Side-chain recognition between an antibody Fv and a phage protein

The starting design was an antibody Fv modelled against a phage protein, lying across its loops and an adjoining surface of strand and helix. No binding measurements enter this account; every structure and outcome was computed.

Target: MTNLYDETVEILEIHDKTIADIEYIGSSETKINTNKALELMKKTNYHSGYGGQEIADNLMIKGNGFIMTRGEYDGSEWWDYMQTDPSLPQVERDVKSFKTNRGWDSLEGINGLEDTKND

Starting design: VH: QVQLQQSGPRLVRPSQTLSLTCAISGDSVSAEYTSWTWIRQSPSRGLEWLGYTFYYIIWYDDYAVSVKSRITVNPDTSRNQFTLQLNSVTPEDTALYYCARKSPEELGEGGVQNYWGQGTLVTVSS VL: QSALTQPASVSGSPGQSITISCTGTSSDIGDYDYVSWYQQHPDKAPKVLLYEVSKRASGVSSRFSGSKSGNTASLTISGLQAEDQADYHCSSINDEKEKVFGGGTKLTVL

The predicted pose of the binder on its target:
């Protein structure tokens, strides 16, 4: 049994966000008052693994630097999370290929750029 | 090629905790579009679904009502395995225990398992 | 007891067809198309044959077919062969989103 509010809090926490970062709850067609939506989510329990998708398939949450949408596959359902404000390098690098024969490789791995520092 | 290898004790005393391990090769316990399940089989009850866990950003789980108060399924990404913990066992928990995997292949919404471990017969007796 | 009712045993001769029934309630079977069937040979884990009532899993012979009418699902095995001798289990997902199984059917090939 999954509680929709607890799920939302956990997804946000893993991405260093909180409920306070939420700016919109609803769908592309329907805006809901955020506090009322959060209270309804606290009362929403569902089964995430088998059977048809229970949570409204177009339910979304948007906040500062992110959007969350409903994912599903073969009876399982979850929150998808997309960062909308990634920190991006400012310096251009030369790249010779987007494609590899190896499969499952990164842009940096394909082009020998893997020693790029990050934090 | 996915393989599930089970391990754990074959004899557990009443009121103790039953712990079984399912080691995974050929896939990750945190792989998308799949779930990890425990099912047991006894002569009196046949096949009996116990619960699952799956990963998408966070861990999701659910358990059969009959065992919900006593069961935990725990993933371990560092060892690429998942475990069953069933507390306060009685002789009614004597069964052949299977771990199983729901395929990322589209097999519908009925929770279909297409990879199974070899089974572990557990006897609960004093 | 099991949530779904299957006959304890069925038998048939090589080349014949047999049908194994699996009966539940509307909440188990009738309202949904989640029925699956598993074959289990002695000392082996179950192997999925059918899912979504009538769809065959990869590599499963077309001799195996499935159907549903009301609250009863059926597995039909045509052209019986000696290797079909096994236990057969039906399964579904109920309104409480639990996976439920039948009690199993032992098929004997005479």
């Amino acid at each position: 049994m999954t509680n929709l509010y607890d799920e939302t809090v956990e997804i946000l926490e893993i991405h260093d966000k909180t409920i306070a970062d939420i700016e919109y709850i609803g769908s592309s067609e329907t805006k809901i008052n955020t506090n009322k939506a959060l209270e309804l989510m606290k009362k929403t329990n569902y089964h995430s693994g088998y059977g048809g998708q229970e949570i409204a398939d177009n339910l979304m949450i948007k906040g500062n630097g992110f959007i969350m949408t409903r994912g599903e596959y073969d009876g399982s359902e979850w929150w998808d999370y997309m960062q909308t404000d990634p920190s991006l390098p400012q310096v251009e690098r030369d790249v010779k290929s987007f494609k590899t024969n190896r499969g499952w490789d990164s842009l940096e791995g394909i082009n020998g750029l893997e020693d790029t520092k990050n934090d | 090629q996915v393989q599930l290898q089970q391990s754990g004790p074959r004899l557990v005393r009443p009121s103790q905790t039953l712990s079984l391990t399912c080691a995974i090769s050929g896939d990750s316990v945190s792989a998308e579009y799949t779930s990890w399940t425990w099912i047991r089989q006894s002569p009196s009850r046949g096949l009996e679904w116990l619960g699952y866990t799956f990963y998408y950003i966070i861990w999701y789980d659910d358990y059969a009502v009959s065992v919900k108060s006593r069961i935990t399924v725990n993933p371990d990404t560092s060892r690429n395995q998942f475990t069953l913990q069933l507390n306060s066992v009685t002789p009614e928990d004597t069964a052949l225990y299977y771990c199983a995997r729901k395929s990322p292949e589209e097999l519908g919404e009925g929770g279909v398992q297409n990879y199974w471990g070899q089974g572990t017969l557990v006897t609960v007796s004093s | 007891q099991s949530a779904l009712t299957q006959p304890a045993s069925v038998s048939g001769s090589p080349g014949q067809s047999i049908t194994i029934s699996c009966t539940g309630t509307s909440s188990d079977i009738g309202d949904y198309d989640y029925v699956s069937w598993y074959q289990q040979h002695p000392d082996k884990a179950p192997k999925v044959l059918l899912y979504e009532v009538s769809k065959r899993a990869s590599g499963v012979s077309s001799r195996f077919s499935g159907s549903k009418s009301g609250n009863t699902a059926s597995l039909t095995i045509s052209g019986l062969q000696a290797e079909d001798q096994a236990d057969y289990h039906c399964s579904s997902i109920n309104d409480e989103k639990e996976k439920v199984f039948g009690g199993g059917t032992k098929l004997t090939v005479l």

Numbering runs sequentially along each chain, and residues without a chain label belong to the target. Target loop residue Y50 sat among heavy-chain W49 and Y52 and light-chain I93 and K99. CDR-H2 covered strand residues W78 and D80 and the helix from E7 to I14, while CDR-H3 hydrogen-bonded to Y73 and D74, largely through its own backbone.

1. The mutant carrying heavy-chain Y52H and G108K seemed, by prediction, to bind less strongly than the starting design. In CDR-H2, histidine still lay against Y50 but lost the tyrosine's packing and backbone hydrogen bond at G49. The CDR-H3 lysine kept the glycine's backbone bond to D74, suggesting that the shorter ring was the costlier edit.

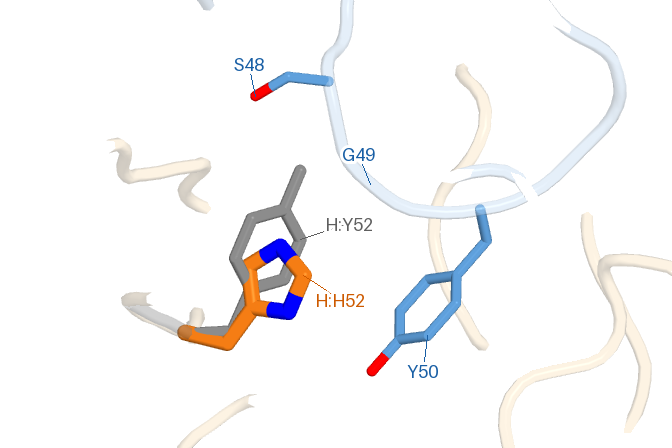
Heavy-chain Y52H is shown with the old side chain in gray, the new one in orange and target S48, G49 and Y50 in blue. Here and below, any dashes link polar atoms that lie close in one sampled model; some don't hold up in repeat predictions, and the text doesn't count them.

2. With heavy-chain Y56H and P104T, the Fv performed better in the model than the starting design, and both edits were carried forward. The CDR-H2 tyrosine had packed against W78 and D80 but hydrogen-bonded only to D80; histidine, whose ring can both donate and accept, bonded to both. Threonine in CDR-H3 preserved the proline's backbone bond to Y73. Neither edit was tested alone.

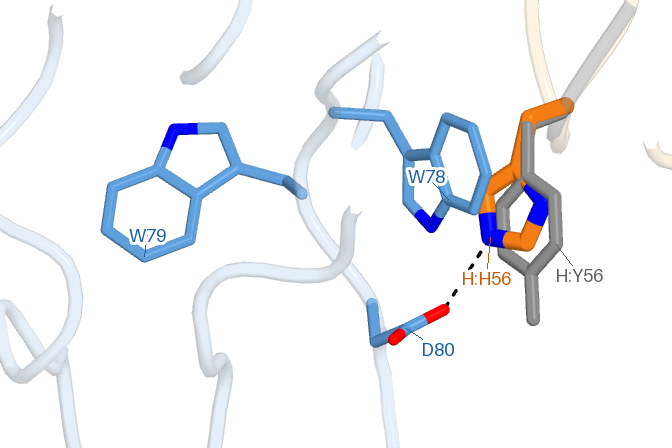
Heavy-chain Y56H appears beside target W78, W79 and D80.

3. Heavy-chain Y52R and K102Y were predicted to make a far looser binder than the best design so far. The original tyrosine had held G49 and Y50, and the CDR-H3 lysine had bonded to S76 and the D74 backbone. The mutant could not be placed reliably, so disruption of those contacts was only an inference.

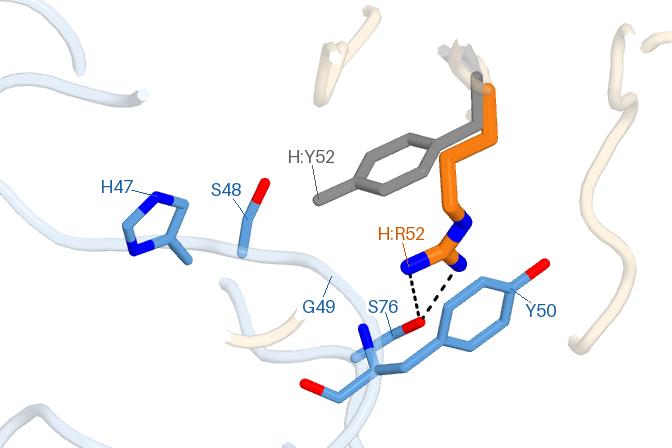
Heavy-chain Y52R is drawn with target H47 to Y50 and S76.

4. For heavy-chain H56Y with Y60R, computed affinity was far lower than for the best design so far. No dependable binding geometry emerged. Heavy-chain Y60 in CDR-H2 had rested against T2, E7, S48 and W78 and bonded to E7 and the W79 backbone. Since the other edit merely restored a starting residue, losing this well-connected ring probably mattered more.

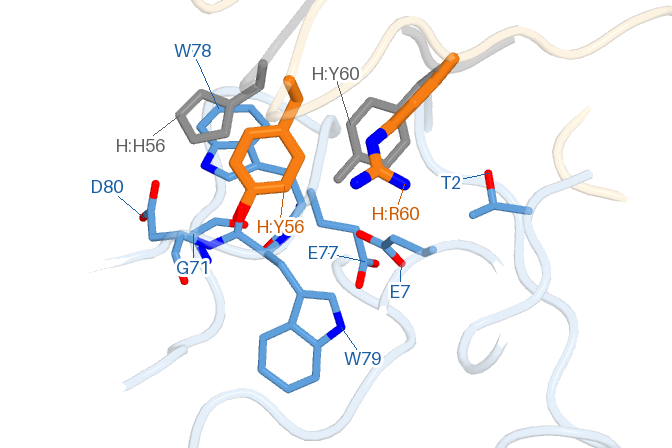
Heavy-chain Y60R and H56Y, laid onto the earlier design's pose, appear with target residues including T2, E7, W78 and D80.

5. Placed in the best design so far, heavy-chain Y52I and H56V appeared strongly unfavorable to predicted binding. Isoleucine still touched G49 and Y50, and valine still touched W78, but the hydrogen bonds from these positions to G49, W78 and D80 vanished. Hydrocarbon contact alone seemed insufficient at these partly polar sites.

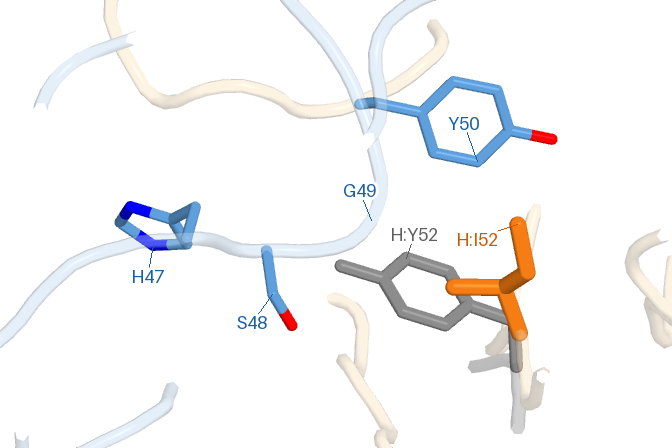
Heavy-chain Y52I is shown with target H47 to Y50.

6. Edited by heavy-chain E106D and Q113F, the best design so far was expected to bind more strongly, and both CDR-H3 edits were kept. The shorter aspartate gave up the glutamate's packing against Y73 and D74 and lay near the like charge of D74. Phenylalanine, like the glutamine, only grazed Y50. These contacts did not explain the gain.

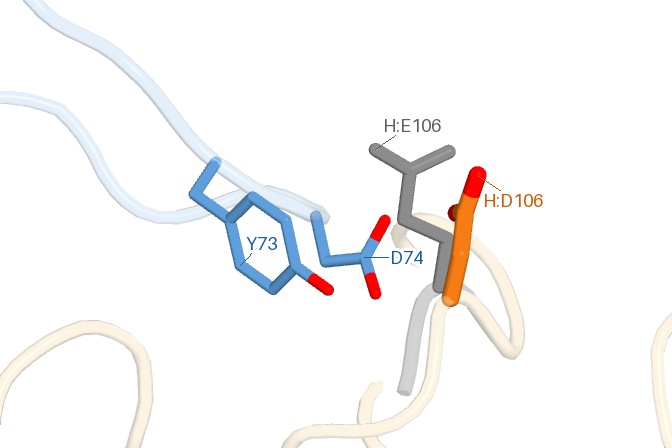
Heavy-chain E106D appears with target Y73 and D74.

7. The heavy-chain T37R and G111L mutant seemed, in the model, to bind far less strongly than the best design so far. The original residues, in CDR-H1 and CDR-H3 respectively, had only brushed Y50. Larger side chains may have crowded the space around it, although the mutant's placement was too uncertain to show this.

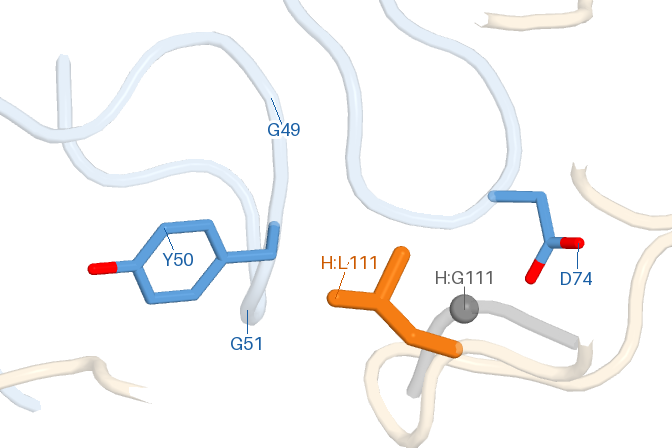
Heavy-chain G111L is drawn with target G49, Y50, G51 and D74.

8. With heavy-chain S35R and F113H, predicted performance fell far below that of the best design so far. The CDR-H1 serine had scarcely reached Y50, whereas arginine packed against G49 and Y50 and bonded to S76 and the G49 and D74 backbones. Heavy-chain K102 lost its hydrogen bonds to D74 and S76, though it gained a salt bridge to D74, so the arginine may have competed for its partners. Histidine stayed as marginal as the phenylalanine.

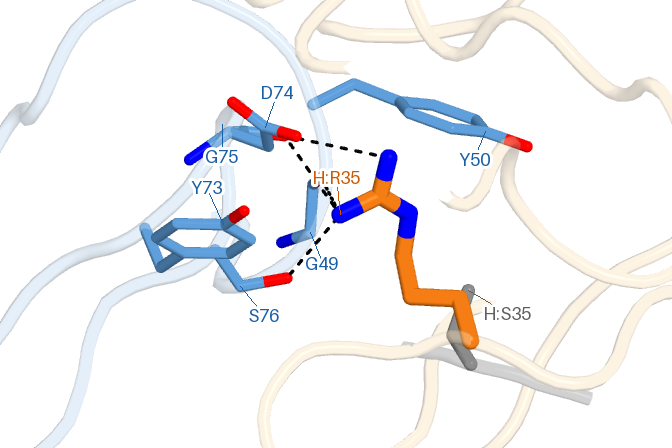
Heavy-chain S35R is shown with target G49, Y50 and Y73 to S76.

9. Heavy-chain Y52R and I57S likely made a looser binder than the best design so far, as modelled. Arginine retained packing at G49 and Y50 but exchanged the tyrosine's hydrogen bonds for ones to S76 and the S48 backbone. Nearby in CDR-H2, isoleucine had leaned on I11, I14 and D80, while serine hardly reached the helix, presumably leaving its hydrophobic face poorly covered.

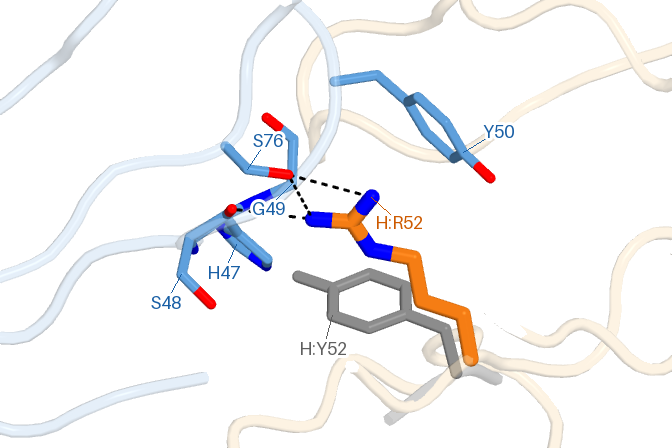
Heavy-chain Y52R appears beside target H47 to Y50 and S76.

10. For heavy-chain H56V with T104F, predicted affinity was much lower than for the best design so far. Valine again touched W78 without the histidine's hydrogen bonds. Phenylalanine packed against Y73, S76 and W78 but lost the threonine's backbone bond to Y73. The added aromatic contact apparently could not repay the polar losses.

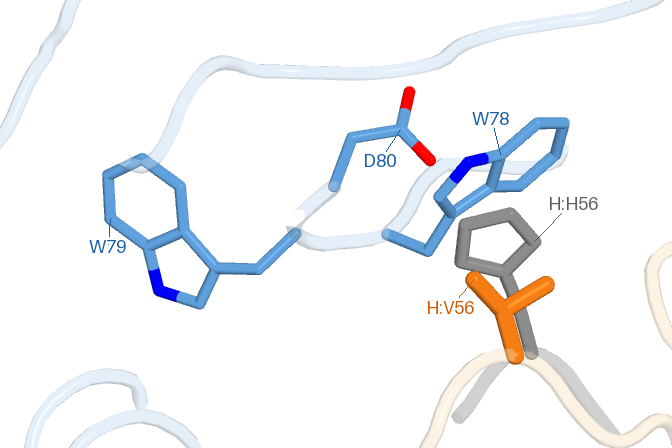
Heavy-chain H56V is drawn with target W78, W79 and D80.

11. Heavy-chain H56E and E105K, introduced into the best design so far, seemed unfavorable to computed binding. Glutamate kept contact with W78 but lacked the histidine's bonds to W78 and D80, and its charge may have been repelled by D80. The CDR-H3 lysine remained at the fringe of Y73 and D74, like the residue it replaced.

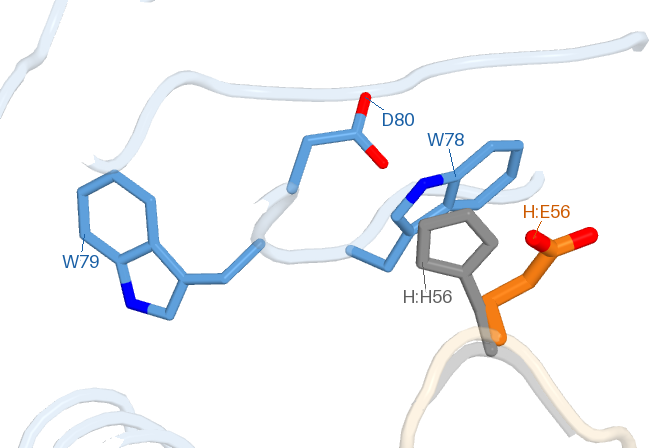
Heavy-chain H56E is shown beside target W78, W79 and D80.

12. Given heavy-chain T104W and E109Q, the Fv was expected to bind less strongly than the best design so far. Tryptophan preserved the backbone bond to Y73, and glutamine reproduced the CDR-H3 glutamate's contacts with G51, D74 and G75. The contacts left the decline unexplained.

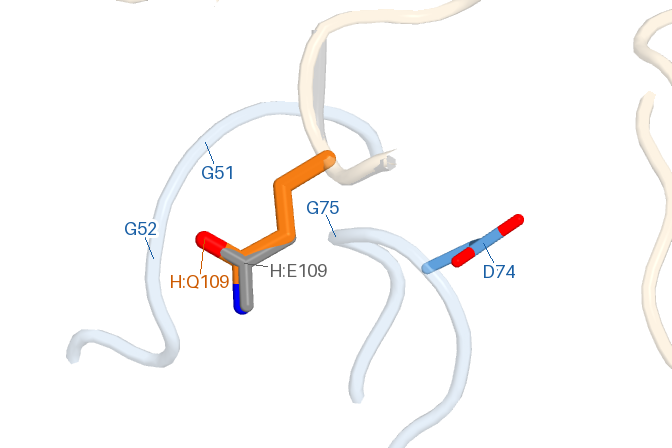
Heavy-chain E109Q appears with target G51, G52, D74 and G75.

13. The mutant combining heavy-chain E109G and light-chain I93V was predicted to bind more strongly than the best design so far, and both edits were retained. Glycine surrendered the glutamate's packing, kept its backbone bond to G51 and added one to D74. Removing a negative charge near D74, or freeing the backbone, may have helped. Valine in CDR-L3 met Y50 as isoleucine had, and its share could not be separated.

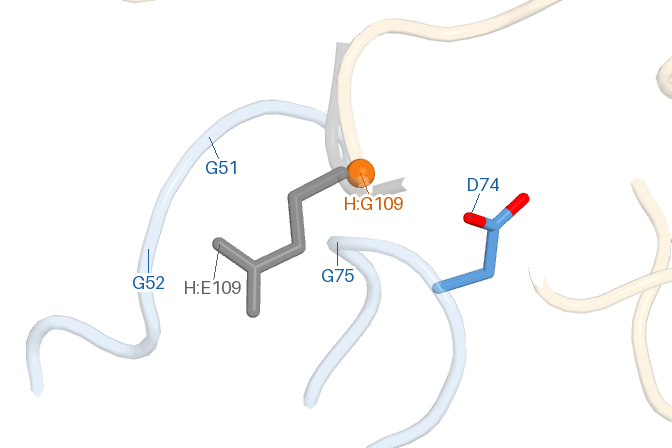
Heavy-chain E109G is drawn with target G51, G52, D74 and G75.

14. With heavy-chain G109Y and light-chain K99P, the Fv performed far worse in the model than the best design so far. Tyrosine packed against G51, D74 and G75 and bonded to E72, but lost the glycine's backbone bond to D74. Proline maintained the lysine's contact with Y50, yet may have strained CDR-L3. The contacts alone did not account for so large a fall.

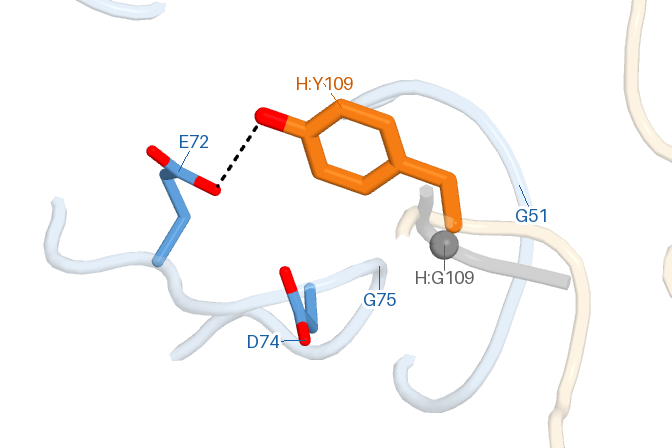
Heavy-chain G109Y is shown with target G51, E72, D74 and G75.

15. Heavy-chain I58M and F113I left predicted binding about level with the best design so far, and were not adopted. Methionine in CDR-H2 kept the isoleucine's contacts with E10 and I11 and also reached E7, while the CDR-H3 edit ended a glancing contact with Y50. Gains and losses across the interface may have cancelled.

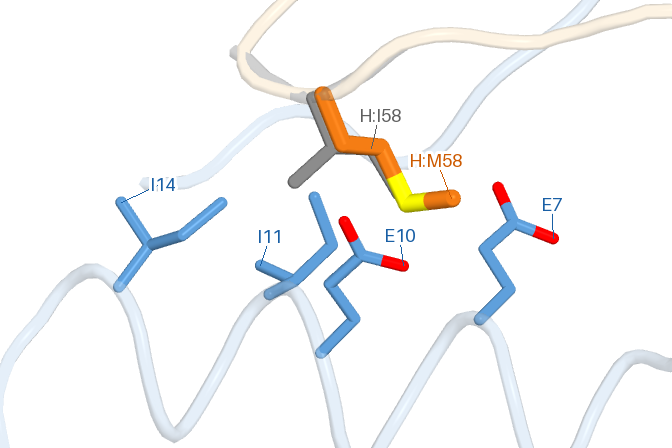
Heavy-chain I58M appears beside target E7, E10, I11 and I14.

The best design overall was mutant 13, predicted to bind far better than the start. It carried heavy-chain Y56H, P104T, E106D, E109G and Q113F with light-chain I93V, and its interface was modelled with confidence.

Final design: VH: QVQLQQSGPRLVRPSQTLSLTCAISGDSVSAEYTSWTWIRQSPSRGLEWLGYTFYHIIWYDDYAVSVKSRITVNPDTSRNQFTLQLNSVTPEDTALYYCARKSTEDLGGGGVFNYWGQGTLVTVSS VL: QSALTQPASVSGSPGQSITISCTGTSSDIGDYDYVSWYQQHPDKAPKVLLYEVSKRASGVSSRFSGSKSGNTASLTISGLQAEDQADYHCSSVNDEKEKVFGGGTKLTVL

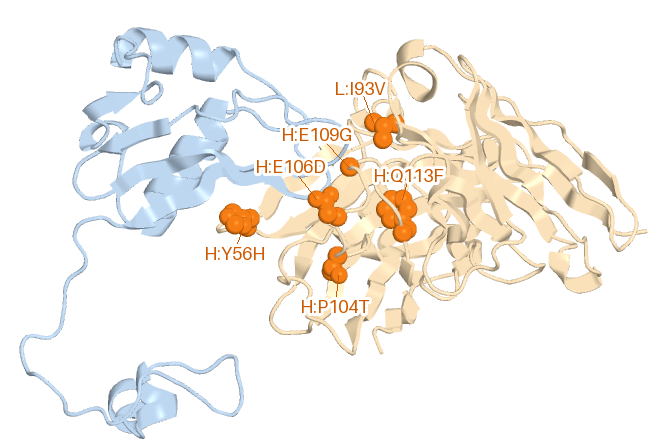
The whole final complex is shown with the target in pale blue, the binder in pale orange and side chains differing from the start as orange spheres.

Because edits came in pairs, preferences at single positions remained inferences. In CDR-H2, the predictions favored rings that both packed and hydrogen-bonded: heavy-chain Y52 at the S48 to Y50 loop, heavy-chain H56 at W78 and D80, and heavy-chain Y60 between E7 and the strand. Hydrophobic side chains suited the helix around I11, with isoleucine at heavy-chain 57 and isoleucine or methionine at heavy-chain 58.

Around Y73 and D74, they favored the positive charge of heavy-chain K102 and a closely bonded CDR-H3 backbone, with threonine at heavy-chain 104 and glycine at heavy-chain 109. Y50 stayed enclosed by heavy-chain W49 and light-chain V93 and K99. The predictions counselled against arginine crowded near Y50, aliphatic or acidic replacements for the polar rings, large aromatics at heavy-chain 102, 104 or 109, and possibly proline at light-chain 99.